The nanobody in this study covered a patch of strands, a glycine-rich loop and the edge of a helix on a bacterial DUF2442 domain-containing protein. The surface offered an isoleucine and a tyrosine for nonpolar packing, bordered by charged side chains, many of them acidic. All structures were computed, and every change in binding came from a model's assessment of those predicted interfaces, not from measurement.

Target sequence: MGILAAAADERVADVRFDEDRLIVDLMDGRTIAVPLAWYPRLFEATPAQRAHWEKIGAGYGIHWPDIDEDLSTEGLLRGAPAPRVKAA

Starting nanobody: QVQLQESGGGLVQAGGSLRLSCVASGRDFDKLQLVWFRQAPGKERKFVAAIWKTSTLYAESVKGRFTISRDNAKNTVHLQMNSLKPEDTAVYYCHSHFLNSDPQYWGKGTQVTVSS

The predicted pose of the binder on its target:
């Protein structure tokens, strides 16, 4: 699938993790990476719990049933362009 | 197969409230994800709110004003819309699908018109 979409499409295509980040790929080809520390339930989760995710809201949200966490793609995007929150 | 029927739309003044309902007919209502979309004239259909089991999700523009809920005994999902603004004027559609597959089912929509 080409990544040159005619319009934005904020639906989830894939969810990935590296050592300290949540990484979300969108259907329009954008990738959002946010610190896991922003999401304590995900931060404390095992790799198996993190991998067990499902789309909700026709792809506009992500649900992790083992840890009862919900994130919206709109919420993730809203955070990406804003100044980073100062670490405590 | 699932059939969806929306109701509860109408004309309301800004600051007012409406409660939309979507009745789903068919089996396995508890296994459906239910989603409200809306479409303003000349614009594309946009996500409003979703409910899946006990999880809810809201568009930022409606967070704090709209509440989605479900009544499993009546196979019904509600959208309580408070503090309505003219920008909320749209046809509201109920949508559902199983197992995060392609969308399977859409209602015909219900018109919401918010006047100042």
């Amino acid at each position: 699938m080409g990544i040159l979409a005619a319009a934005a499409d904020e639906r989830v295509a894939d969810v990935r993790f590296d050592e300290d980040r949540l990484i979300v790929d969108l259907m329009d080809g954008r990738t959002i990476a946010v610190p896991l520390a922003w999401y304590p339930r995900l931060f404390e989760a095992t790799p198996a719990q993190r991998a067990h995710w499902e789309k909700i809201g026709a792809g506009y949200g992500i649900h992790w049933p083992d840890i009862d966490e919900d994130l919206s793609t709109e919420g993730l995007l809203r955070g990406a362009p804003a100044p980073r929150v100062k670490a405590a | 197969q699932v059939q969806l029927q929306e109701s509860g739309g109408g004309l309301v003044q800004a600051g007012g409230s409406l409660r939309l309902s979507c009745v789903a007919s068919g089996r396995d209502f508890d296994k459906l994800q239910l989603v409200w979309f809306r479409q303003a004239p000349g614009k594309e259909r946009k996500f409003v709110a979703a409910i899946w089991k006990t999880s809810t999700l809201y568009a930022e523009s409606v967070k704090g004003r709209f509440t989605i809920s479900r009544d499993n005994a009546k196979n019904t999902v509600h959208l309580q819309m408070n503090s309505l603004k003219p920008e909320d004027t749209a046809v509201y559609y109920c949508h559902s699908h199983f197992l995060n597959s392609d969308p399977q089912y859409w209602g015909k929509g219900t018109q919401v018109t918010v006047s100042s």

Residues are numbered sequentially along each chain, not by an antibody scheme. At the outset, the binder's Gln33, Trp52 and Leu57 gathered around the target's Ile56, while its Val35, Phe37 and Phe47 covered the target loop from Gly57 to Tyr60. The binder's Ser55 and Glu60 added polar contacts. Each mutant was made from, and compared with, the best design so far, called the incumbent.

## Mutant 1: Gln33Thr and Val35Trp

Both substitutions lay in CDR1. Gln33 had hydrogen-bonded to the backbone of the target's Lys55 and Gly57 and packed against its Ile56, while Val35 rested on its Gly57. The pair was predicted to be damaging, and no reliable pose emerged. Threonine may have been too short to reach the backbone, or tryptophan too bulky to fit against the loop.

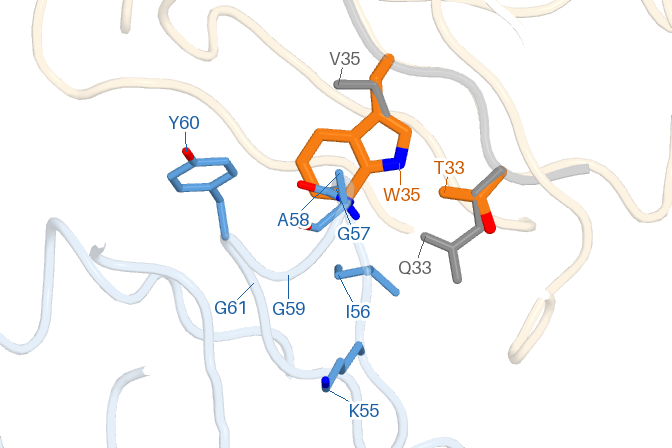
Gln33Thr and Val35Trp laid onto the earlier pose near target residues Lys55 to Gly61, with old side chains gray, new ones orange and the target's residues blue. Each close-up shows one of several predicted models, with close polar atoms joined by dashes; the text follows the consensus of the predictions, so the two can differ.

## Mutant 2: Ala50Gln and Thr56Asn

In CDR2, Ala50 had only grazed the target's Gly57, and Thr56 its Asp70. Replacing them with glutamine and asparagine was predicted to be damaging. The model could not place this mutant with confidence. A slight contact need not mean spare room, and glutamine may have crowded the loop, although the two effects were not separated.

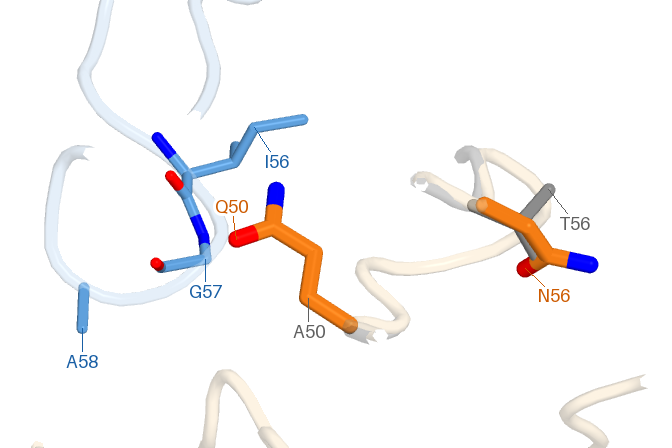
Ala50Gln and Thr56Asn laid onto the earlier pose beside the target's Ile56, Gly57 and Ala58.

## Mutant 3: Gln33Ile and Ala59Asn

Isoleucine replaced Gln33, the backbone-bonding residue beside the target's Ile56, and asparagine replaced Ala59 of CDR2, which brushed the target's Glu74. The prediction was again of a damaging change, with an uncertain binding mode. Isoleucine has no polar group to offer a backbone, a plausible cost, though Asn59 could also have been responsible.

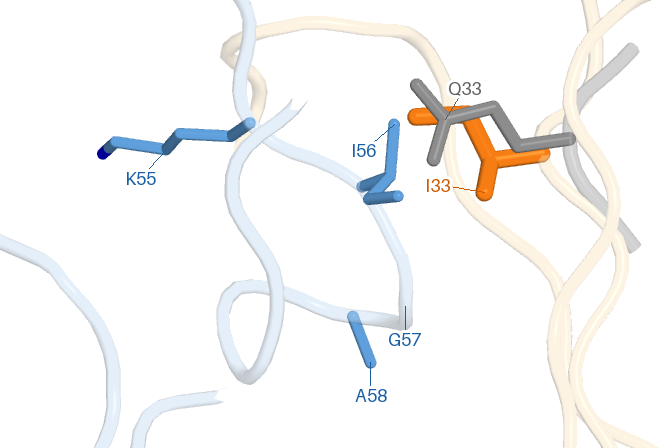
Gln33Ile near the target's Lys55, Ile56, Gly57 and Ala58.

## Mutant 4: Trp52Tyr and Asn100Arg

Trp52 of CDR2 had hydrogen-bonded to the target's Glu54 and packed on its Ile56, whereas Asn100 of CDR3 had no steady partner. Tyrosine and arginine at these positions were predicted to be damaging. With no dependable pose, the smaller ring could not be distinguished from the added positive charge as the cause.

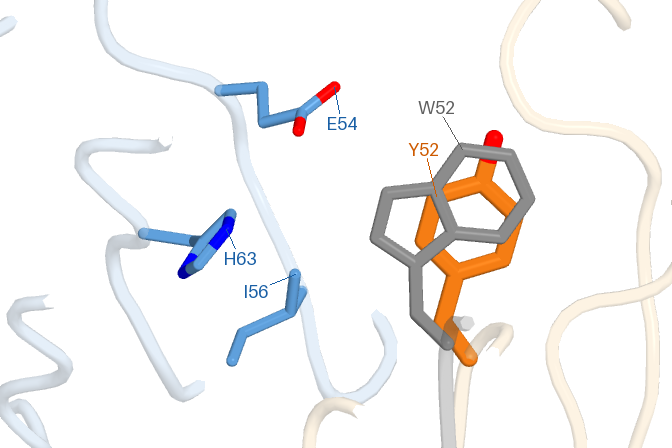
Trp52Tyr with the target's Glu54, Ile56 and His63.

## Mutant 5: Gln104Glu

This substitution put a negative charge on a CDR3 position that made no lasting contact with the target. It was predicted to be advantageous, and the mutant became the incumbent. Glu104 also stayed clear of the target, but the binder's Leu99 now packed on the target's Glu54, and its Leu57 lost touch with the target's Gly61. A shift in CDR3 was one possible explanation, since no direct contact accounted for the gain.

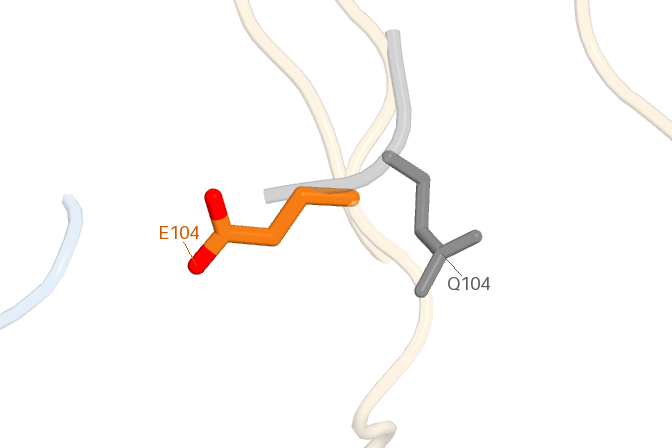
Gln104Glu, with no target residue close enough to be drawn.

## Mutant 6: Ser55Gly

In the incumbent, Ser55 of CDR2 hydrogen-bonded to the target's Asp70. Removal of its side chain was predicted to be damaging. Gly55 held no steady contact, and the binder's Trp52 gave up its bond to the target's Glu54 while gaining packing on Asp70. The binder's His97 also came to rest on the target's Ala58. The new packing apparently did not compensate for the lost hydrogen bonds.

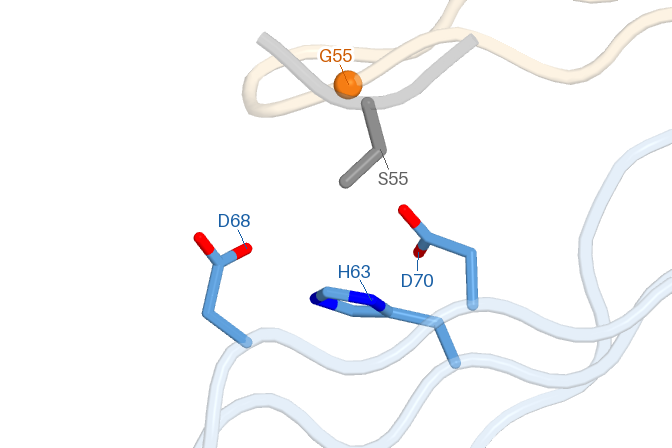
Ser55Gly near the target's His63, Asp68 and Asp70.

## Mutant 7: Gln33Ala and Leu99Gln

Alanine replaced Gln33, with its backbone bonds and its contact on the target's Ile56, and glutamine replaced Leu99, which lay against the target's Glu54. Together they were predicted to be severely damaging, and no trustworthy complex was obtained. Shortening one contact residue while making another polar probably took too much packing from the same strand.

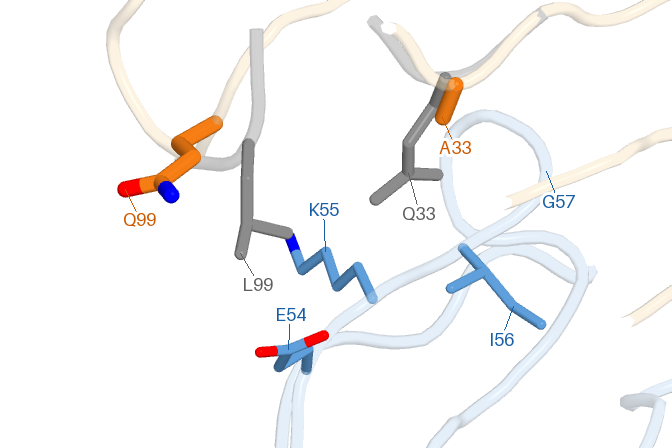
Gln33Ala and Leu99Gln laid onto the earlier pose along target residues Glu54 to Gly57.

## Mutant 8: Trp52Tyr and Ser55Tyr

Tyrosine was placed at two CDR2 positions: Trp52, which touched the target's Glu54 and Ile56, and Ser55, which bonded to its Asp70. The model predicted a strongly damaging effect and settled on no clear pose. Tyrosine carries its hydroxyl much farther out than serine does, so position 55 may have lacked room for it, though this was not tested alone.

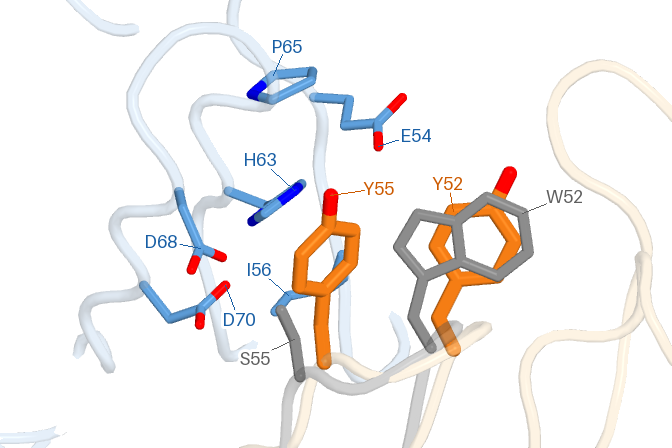
Trp52Tyr and Ser55Tyr among the target's Glu54, Ile56, His63, Asp68 and Asp70.

## Mutant 9: Gln33His and Trp52Tyr

Gln33 and Trp52 both packed on the target's Ile56, the first also bonding to nearby backbone and the second to the target's Glu54. Their replacement by histidine and tyrosine was predicted to be advantageous, and both substitutions joined Glu104 in the incumbent.

The two new rings packed on Ile56 but kept none of the old hydrogen bonds. Elsewhere, the binder's Leu57 regained the target's Gly61, and its His97 packed on the target's Ala58 and bonded to that residue's backbone. The pair may have let the binder seat more closely against the loop. Neither substitution could be credited alone, but the fate of Tyr52 evidently depended on its context.

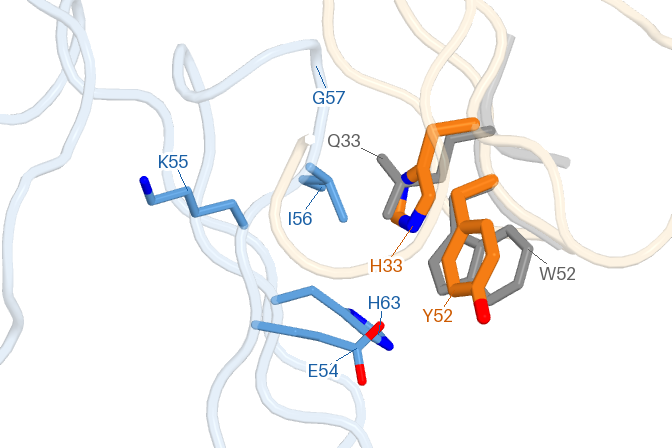
Gln33His and Trp52Tyr around the target's Ile56, with Glu54, Lys55, Gly57 and His63.

## Mutant 10: Ser55Gly and Leu57Ile

Ser55 now bonded to both His63 and Asp70 of the target, and Leu57 of CDR2 packed on the target's Ile56, Gly61 and Ser72. Glycine and isoleucine in their place were predicted to be highly damaging, leaving the pose unresolved. Glycine had already been costly alone, and isoleucine, which branches nearer the backbone than leucine, may have added a poor fit.

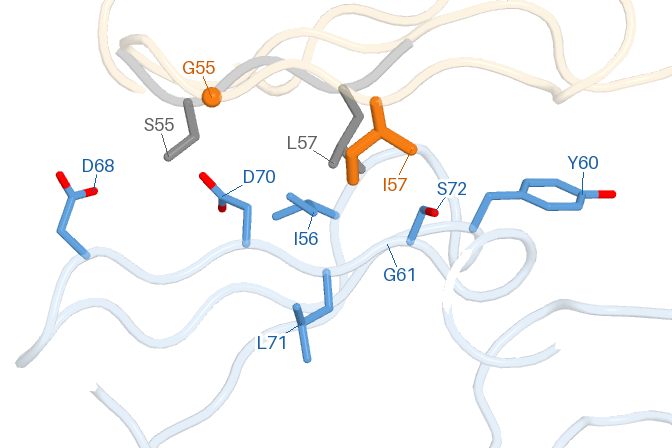
Ser55Gly and Leu57Ile near the target's Ile56, Gly61, Asp70 and Ser72.

## Mutant 11: His33Ala and Thr56Lys

His33 lay against the target's Ile56, while Thr56 had no consistent contact. Changing them to alanine and lysine was predicted to be severely damaging. No credible pose was found. Loss of the ring on Ile56 was the likelier cause, as alanine at position 33 had also featured in the large loss of mutant 7.

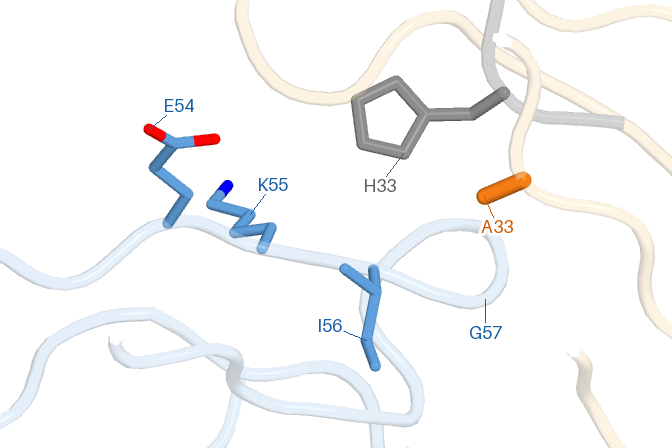
His33Ala beside target residues Glu54 to Gly57.

## Mutant 12: Thr56Lys and Phe98Tyr

Neither Thr56 in CDR2 nor Phe98 in CDR3 steadily touched the target. Here lysine and tyrosine were predicted to be advantageous, and both were carried forward in a new incumbent. Neither formed a stable contact, so the gain had no direct explanation. Lysine might have complemented the acidic surface from a distance, but its share was unknown. Its presence here did point further to Ala33 as the problem in mutant 11.

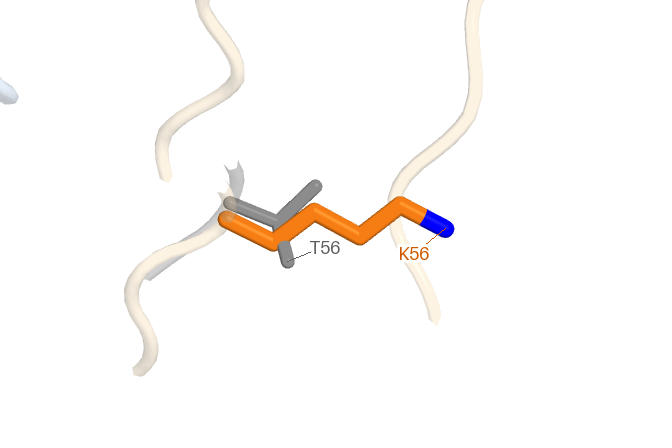
Thr56Lys, with no target residue near enough to be shown.

## Mutant 13: Tyr52Gly

This substitution removed the ring with which Tyr52 packed on the target's Ile56. A strongly damaging effect was predicted. Gly52 made no steady contact, and the binder's Ser55 lost its bond to the target's Asp70, although it gained packing on His63. The binder's His97 lost both of its contacts with the target's Ala58. The ring thus appeared to support the seating of CDR2 and CDR3 alike.

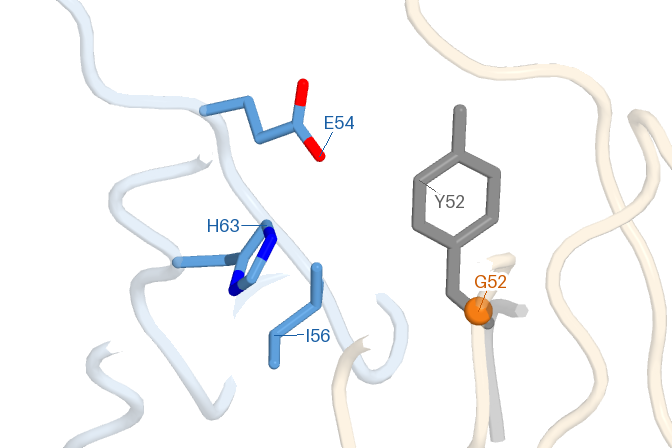
Tyr52Gly with the target's Glu54, Ile56 and His63.

## Mutant 14: Ser101Phe

Ser101 of CDR3 barely reached the target's Lys55. Phenylalanine was predicted to be tolerated, with essentially no change, and the incumbent was retained. The new ring packed on the target's Lys55 and Ala58, but this added contact, probably at the rim of the interface, brought no clear benefit.

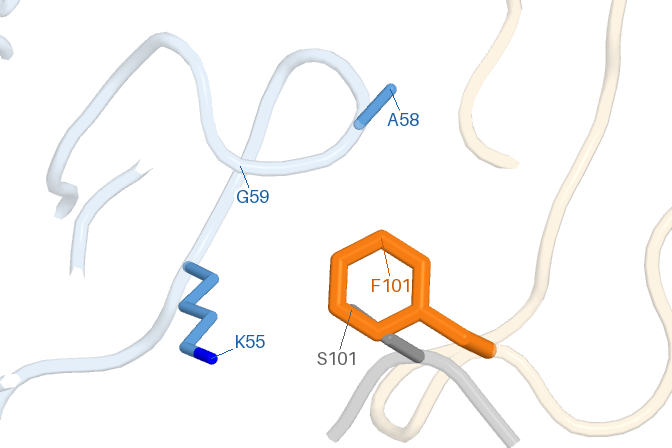
Ser101Phe near the target's Lys55, Ala58 and Gly59.

## Mutant 15: Tyr52Phe

Only the hydroxyl was taken from Tyr52, whose ring lay on the target's Ile56. The substitution was predicted to be damaging, though less so than glycine. Phe52 still packed on Ile56, so the contacts did not explain the loss. With the target's Glu54 and His63 nearby, the site may prefer a ring bearing a polar group, as both tyrosine and tryptophan do.

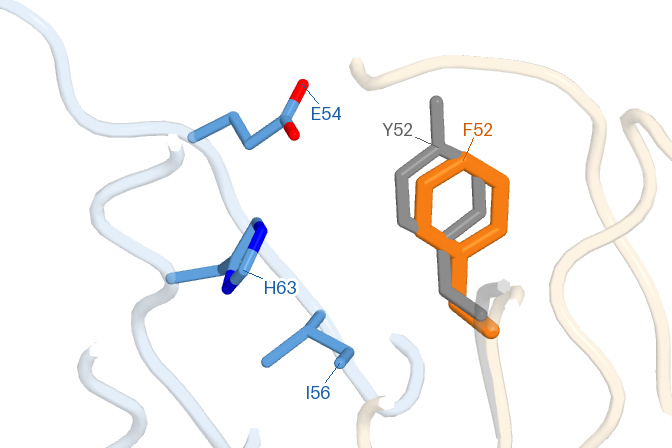
Tyr52Phe beside the target's Glu54, Ile56 and His63.

## Mutant 16: Leu57Ala

Leu57 spanned the target's Ile56, Gly61 and Ser72. Trimming it to alanine was predicted to be severely damaging, and the model no longer positioned the binder with any assurance. A methyl group presumably could not fill the space that leucine had occupied over these three residues.

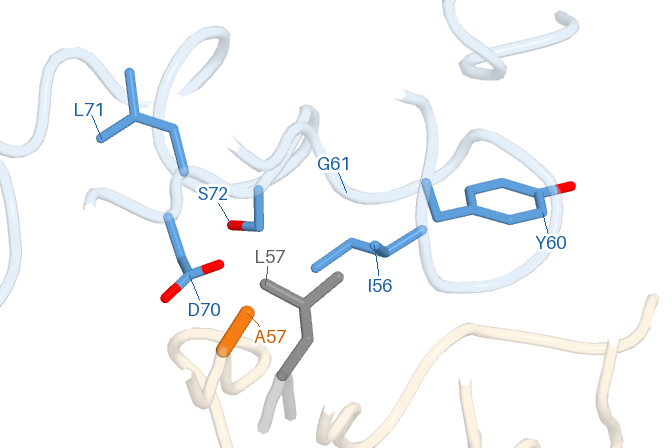
Leu57Ala facing the target's Ile56, Tyr60, Gly61 and Ser72.

## Mutant 17: His33Arg and Ser101Val

Arginine replaced His33, which packed on the target's Ile56, and valine replaced Ser101, which skimmed its Lys55. The combination was predicted to be highly damaging and gave no well-defined pose. Since position 101 had accepted phenylalanine, suspicion fell mainly on arginine, a long, charged substitute for a compact ring, though valine was not cleared.

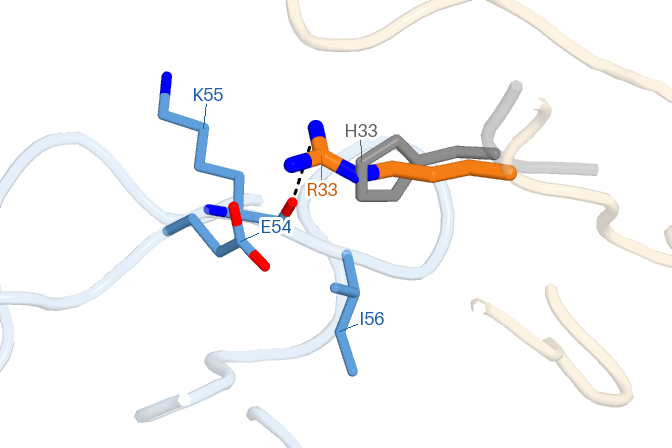
His33Arg near the target's Glu54, Lys55 and Ile56.

## What the surface favored

The best design was mutant 12, carrying Gln33His, Trp52Tyr, Thr56Lys, Phe98Tyr and Gln104Glu. It was predicted to bind far better than the starting nanobody, with moderate confidence in the modelled interface.

Final nanobody: QVQLQESGGGLVQAGGSLRLSCVASGRDFDKLHLVWFRQAPGKERKFVAAIYKTSKLYAESVKGRFTISRDNAKNTVHLQMNSLKPEDTAVYYCHSHYLNSDPEYWGKGTQVTVSS

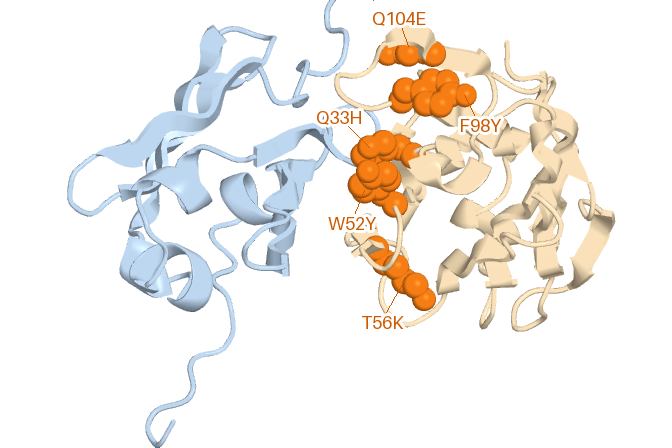
The final complex, with the target pale blue, the binder pale orange and the side chains that differ from the start as orange spheres.

The predictions favored enclosing the target's Ile56 with three binder side chains: histidine at 33, paired with tyrosine at 52, and leucine at 57. They also favored a small hydroxyl at binder position 55, facing the target's His63 and Asp70. The binder's Val35, Phe37 and Phe47 covered the target loop, and its Glu60 met the helix at Glu74 and Arg78, although none of these four was varied alone. From CDR3, His97 bonded to the backbone of the target's Ala58 and Leu99 packed on its Glu54. Lys56, Tyr98 and Glu104 accompanied predicted gains without steady target contact.

The changes most clearly disfavored were shrinking binder positions 52 or 57 and removing the hydroxyl at 52 or 55. On the weaker evidence of paired substitutions, the predictions also argued against alanine, β-branched residues or arginine at 33, and against added bulk at 35, 50 or 55.